Student: What is the target, and where is its site?

Tutor: It is an alpha/beta fold hydrolase from Actinomycetes, possibly just one domain. The site combines loops and helices, offering aromatic, aliphatic and polar surfaces.

Student: The target sequence is: MRTISRDGVRIAFEVVGRGRPLVLLHGFYGDRTTWHQSGHVAALADDHRLVLIDARGHGESDAPHDPDSYRIDRQVDDVIAVLDALGIDQAALWGASMGGTIGLHLAWSATRTPGSHRSGTPPPRSLAPP

The starting antibody Fv is: VH: EVQLVESGGGLVQPGGSLRLSCAASGFTLSLYAIHWVRQAPGKGLEWVASIIEIYGLIYYADSVKGRFTISADTSKNTAYLQMNSLRAEDTAVYYCARNGPGSKRGPMPYWGQGTLVTVSS VL: DIQMTQSPSSLSASVGDRVTITCRASQSILNFLAWYQQKPGKAPKLLIYSASKLQSGVPSRFSGSRSGTDFTLTISSLQPEDFATYYCQQNYDDSGLTFGQGTKVEIK

How should I read the results?

Tutor: All structures and binding outcomes here come from a model rather than from measurement. Numbering runs sequentially along each chain. Antibody residues are marked heavy or light, and unmarked residues are the target's. Each trial modifies the running best and is compared with it.

Student: What does heavy Asn99→Ile do in CDR-H3?

Tutor: It is predicted to destabilize the complex greatly. Heavy Asn99 lies against Phe28 and Tyr29, but the mutant cannot be placed reliably. A branched hydrocarbon may fit this spot less well than a flat, polar amide.

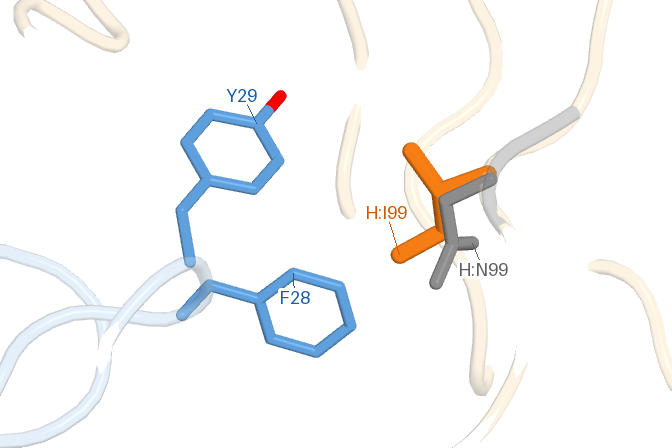
Heavy Asn99→Ile beside Phe28 and Tyr29, with the old side chain gray, the new one orange and target residues blue. Dashes in these pictures mark polar contacts in a single prediction; the discussion ignores those that don't recur across predictions.

Student: And heavy Ile52→Leu / heavy Ile54→Thr / light Leu30→Phe?

Tutor: This combination comes out far behind in the prediction. Originally heavy Ile52 meets Phe28, heavy Ile54 meets Tyr70, and light Leu30 meets Gln37 and Ser38. Reshaping these hydrophobic side chains leaves the binding arrangement uncertain, and no single mutation can be blamed.

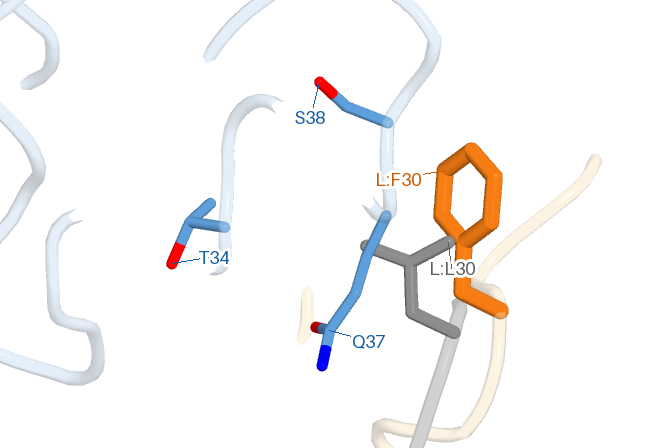
Light Leu30→Phe with Thr34, Gln37 and Ser38.

Student: How does light Asn91→Ile fare in CDR-L3?

Tutor: The prediction is essentially unchanged. Both side chains rest against Tyr29, suggesting that this contact does not need an amide. Light Asp93 gains a salt bridge to Arg125 without evident benefit, and the starting design remains the running best.

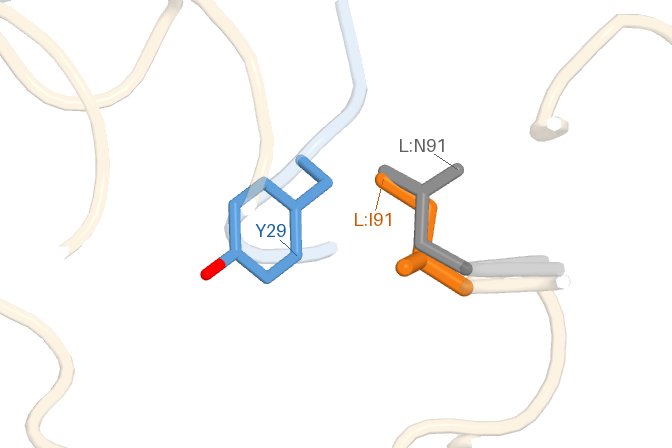
Light Asn91→Ile next to Tyr29.

Student: What about heavy Gly102→Ile in CDR-H3?

Tutor: That is predicted to stabilize the complex, and it becomes the running best. The glycine only grazes Gly57, whereas isoleucine lies against Gly57, Ala63 and Tyr70. Burying this extra nonpolar surface probably outweighs the contact that heavy Leu57 loses with Met98.

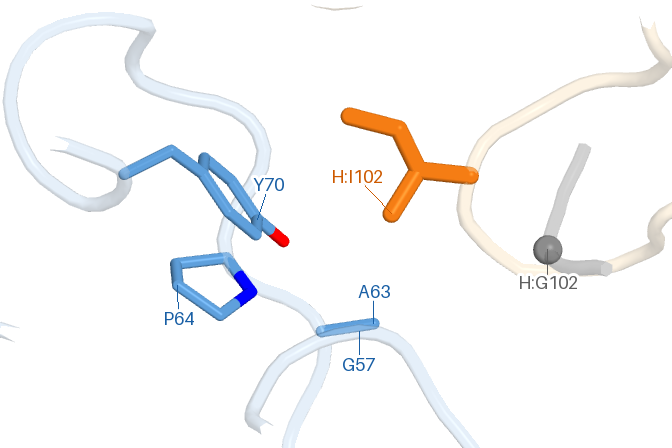
Heavy Gly102→Ile among Gly57, Ala63, Pro64 and Tyr70.

Student: Does heavy Thr28→Ser in CDR-H1 change anything?

Tutor: Predicted binding stays about level, so it is not kept. Threonine rests on Pro67, while serine, a methyl group smaller, hardly reaches it. That contact seems to contribute little.

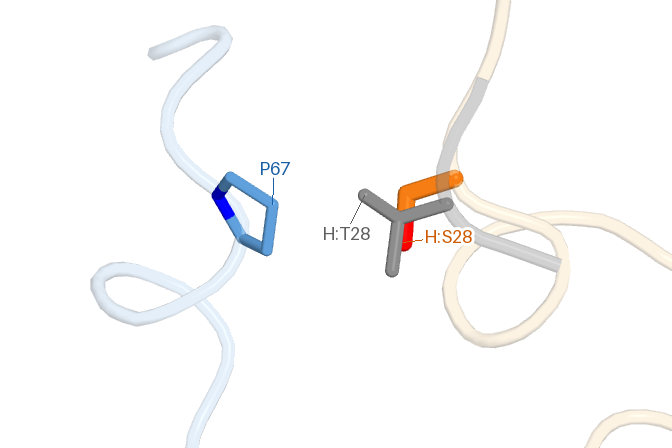
Heavy Thr28→Ser near Pro67.

Student: What happens with heavy Ala33→Gly / heavy Arg105→Gly / light Asn91→Ser?

Tutor: The result is a poorer predicted binder. The glycines give up the contacts of heavy Ala33 with Phe28 and heavy Arg105 with His58, and heavy Ile54 loses Tyr70. Light Ser91 still meets Tyr29. Reduced packing is a plausible cause, but the mutations' effects cannot be separated.

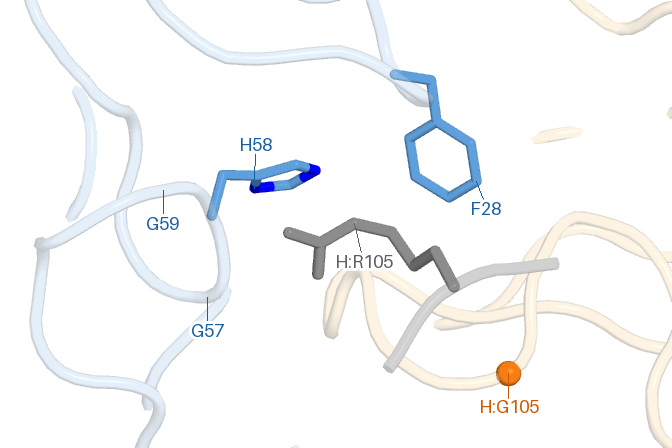
Heavy Arg105→Gly with Phe28, Gly57, His58 and Gly59.

Student: And light Asp94→Glu in CDR-L3?

Tutor: It comes out ahead in the prediction and joins the running best. Glutamate keeps the hydrogen bond to Ser97, adds one to the Phe28 backbone and lies along Tyr29. Its extra methylene probably lets the same charge reach further. The gain comes even though heavy Pro107 loses Tyr29 and light Tyr92 loses its hydrogen bond to the Leu127 backbone.

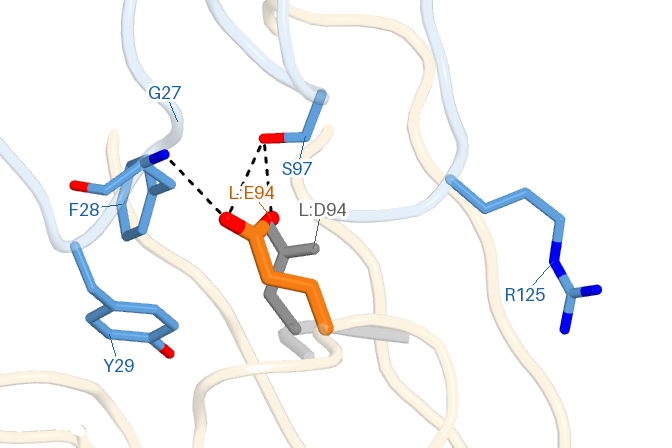
Light Asp94→Glu with Gly27, Phe28, Tyr29, Ser97 and Arg125.

Student: What does heavy Tyr55→Leu do in CDR-H2?

Tutor: It makes a much poorer predicted binder. The tyrosine nestles among Phe28, Ile72, Gln75, Met98 and Thr101, hydrogen bonding to Gln75 and, through a backbone contact, to Thr101. Leucine retains only Phe28 and Met98, and heavy Leu57 loses Ser97. This pocket appears to reward a long aromatic side chain with a polar tip.

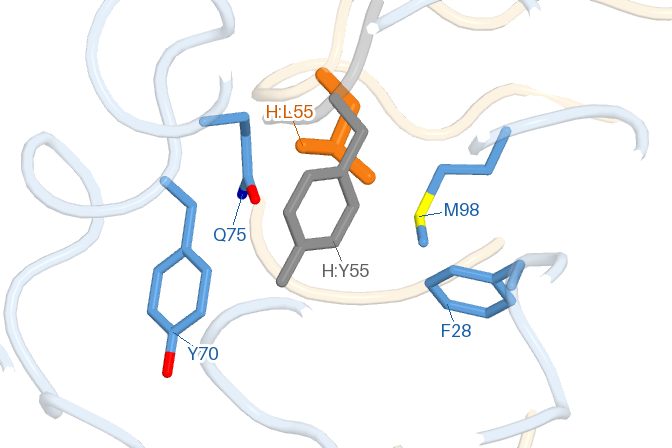
Heavy Tyr55→Leu with Phe28, Tyr70, Gln75 and Met98, the old binder overlaid on the new pose.

Student: How about heavy Ile52→Phe, in the same loop?

Tutor: The mutation is predicted to destabilize the complex. Phenylalanine keeps the Phe28 contact and adds Tyr29, while light Glu94 also gains packing against Phe28. The contacts do not explain the loss, though the larger ring may fit awkwardly.

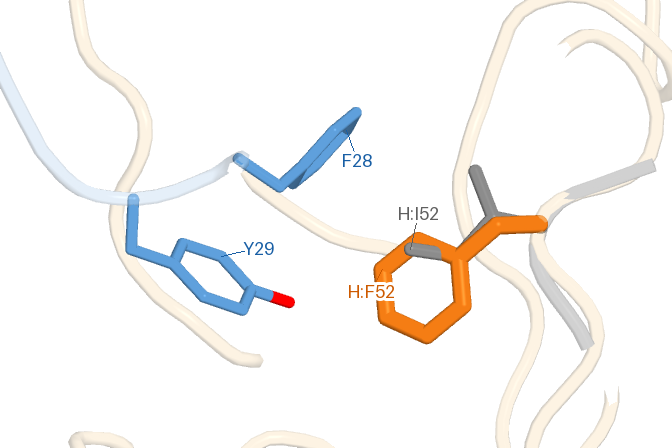
Heavy Ile52→Phe beside Phe28 and Tyr29.

Student: What does the prediction say about heavy Ile102→Gly?

Tutor: It falls behind the running best. Isoleucine's packing against Gly57 and Tyr70 gives way to a faint brush with Gly57 and Ala63, although heavy Pro107 regains Tyr29. This reversal supports the idea that nonpolar bulk helps here, so the isoleucine stays.

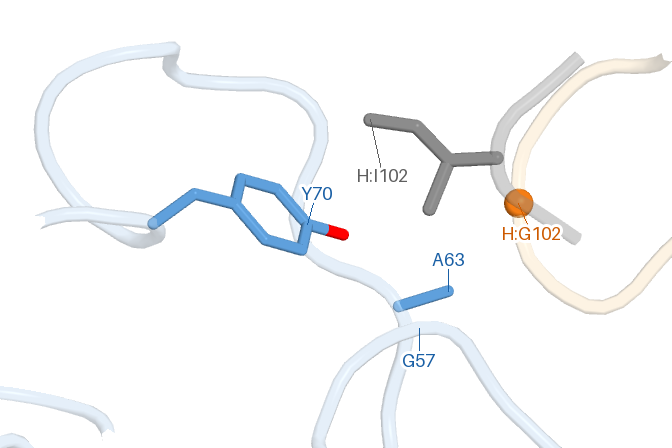
Heavy Ile102→Gly with Gly57, Ala63 and Tyr70.

Student: And light Tyr92→Phe in CDR-L3?

Tutor: It comes out about even in the prediction and is not adopted. Neither ring touches the target consistently in this design, so removing the hydroxyl presumably costs little.

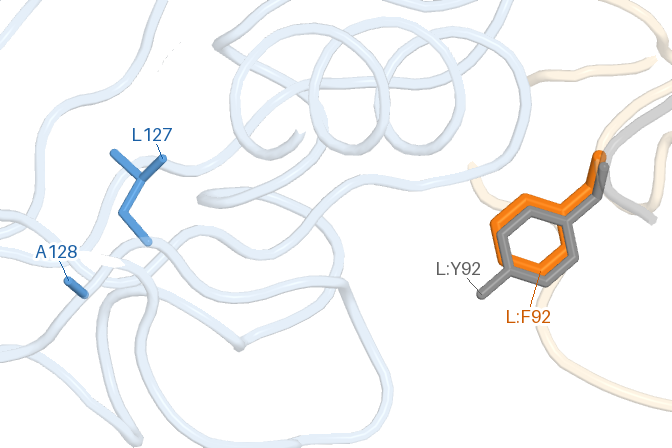
Light Tyr92→Phe with Leu127 and Ala128.

Student: What follows from heavy Tyr32→Ile in CDR-H1?

Tutor: Predicted binding hardly moves, and the tyrosine stays. It only skims Phe28, and isoleucine makes no lasting contact. Elsewhere, heavy Arg105 loses Phe28 and its hydrogen bond to His58, while heavy Pro107 picks up Tyr29 and light Glu94 settles against Phe28. These shifts may offset each other.

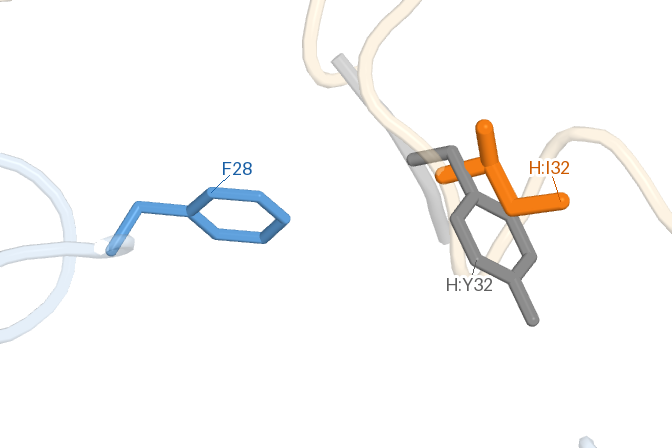
Heavy Tyr32→Ile near Phe28.

Student: How does heavy Ala33→Leu / heavy Leu57→Arg / light Asp93→Leu turn out?

Tutor: Together they are predicted to destabilize the complex severely. Heavy Leu33 reaches Tyr29 as well as Phe28, and light Leu93 grazes Tyr29 where the aspartate had no regular partner. Heavy Arg57 trades leucine's packing against Ser97 for hydrogen bonds to its backbone and to Thr101. Despite these and other new contacts, heavy Tyr55 loses Ile72 and Thr101, including that hydrogen bond. Disturbing the tyrosine may be the cost, though which mutation does so is unclear.

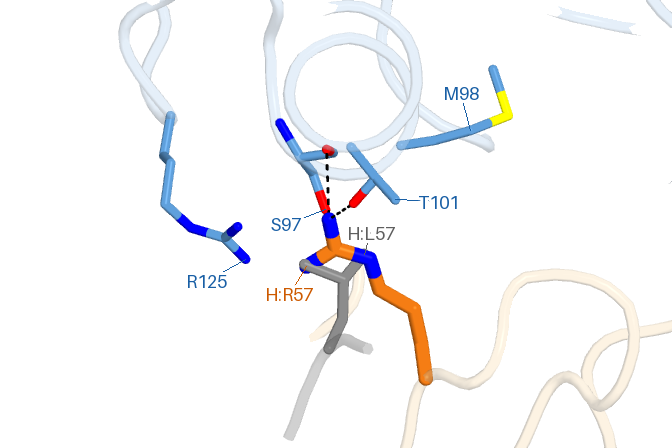
Heavy Leu57→Arg with Ser97, Met98, Thr101 and Arg125.

Student: What about heavy Tyr55→Gly / heavy Ser103→Tyr / light Asp93→Ala?

Tutor: This variant is a far poorer predicted binder, with no dependable placement on the target. Heavy Ser103 had only slight contact with Gly57 and Ala63, and light Asp93 had nothing consistent. Emptying the heavy Tyr55 pocket is a likely cause, given the leucine trial, but the other mutations may contribute.

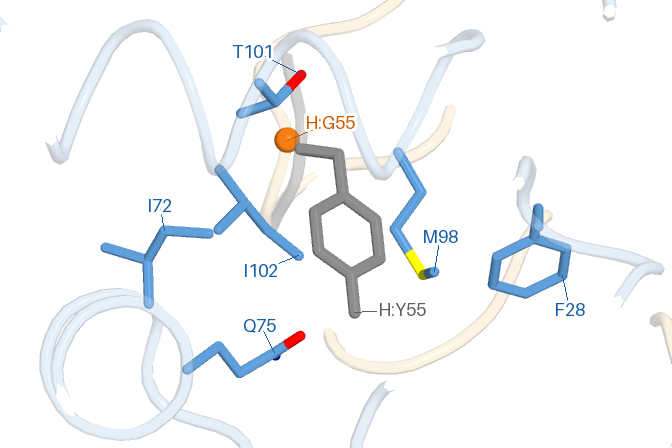
Heavy Tyr55→Gly with the target's Phe28, Ile72, Gln75, Met98, Thr101 and Ile102, the variant overlaid on the earlier pose.

Student: And heavy Leu31→Ile / heavy Ala33→Gly / heavy Ser103→Gly?

Tutor: The set comes out ahead in the prediction and becomes the running best. Heavy Ile31 keeps Pro67 and adds Tyr70. Heavy Gly33 eases away from Phe28, which light Glu94 now lies against. Heavy Gly103 replaces a glancing contact with a backbone-to-backbone hydrogen bond to Gly57, perhaps because glycine lets the loop bend closer. Credit belongs to the set, especially as heavy Gly33 also appeared in a losing combination.

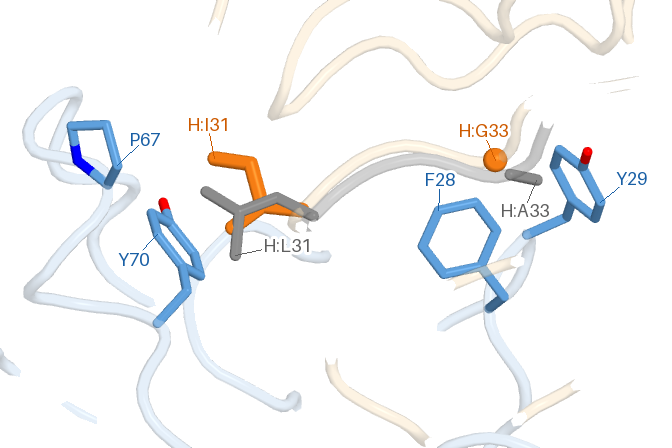
Heavy Leu31→Ile / heavy Ala33→Gly with Phe28, Tyr29, Pro67 and Tyr70.

Student: Which design is best overall?

Tutor: That last one, a far better predicted binder than the start, with a confidently modelled interface. It carries heavy Leu31→Ile / heavy Ala33→Gly / heavy Gly102→Ile / heavy Ser103→Gly / light Asp94→Glu.

Its sequence is: VH: EVQLVESGGGLVQPGGSLRLSCAASGFTLSIYGIHWVRQAPGKGLEWVASIIEIYGLIYYADSVKGRFTISADTSKNTAYLQMNSLRAEDTAVYYCARNGPIGKRGPMPYWGQGTLVTVSS VL: DIQMTQSPSSLSASVGDRVTITCRASQSILNFLAWYQQKPGKAPKLLIYSASKLQSGVPSRFSGSRSGTDFTLTISSLQPEDFATYYCQQNYDESGLTFGQGTKVEIK

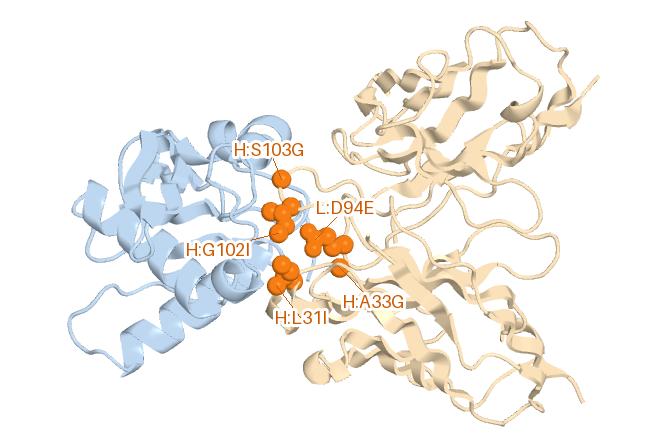
The final complex, with the target pale blue, the binder pale orange and side chains that differ from the start as orange spheres.

Student: So what does this target want from a binder?

Tutor: The predictions favor tyrosine at heavy 55, filling the pocket by Gln75 and Thr101 with both packing and hydrogen bonds. Around Phe28 and Tyr29, they favor compact heavy Asn99, aliphatic heavy Ile52 and an acid at light 94 long enough to link Ser97 and the Phe28 backbone. Heavy 102 benefits from nonpolar bulk against Gly57 and Tyr70. Isoleucine at heavy 31 with glycines at heavy 33 and 103 is favored as a group.

Heavy 28 and 32 and light 91 and 92 tolerate the single mutations tried. The predictions argue against shrinking or displacing heavy Tyr55, putting isoleucine at heavy 99 or phenylalanine at heavy 52, and assuming that more contacts mean a better fit.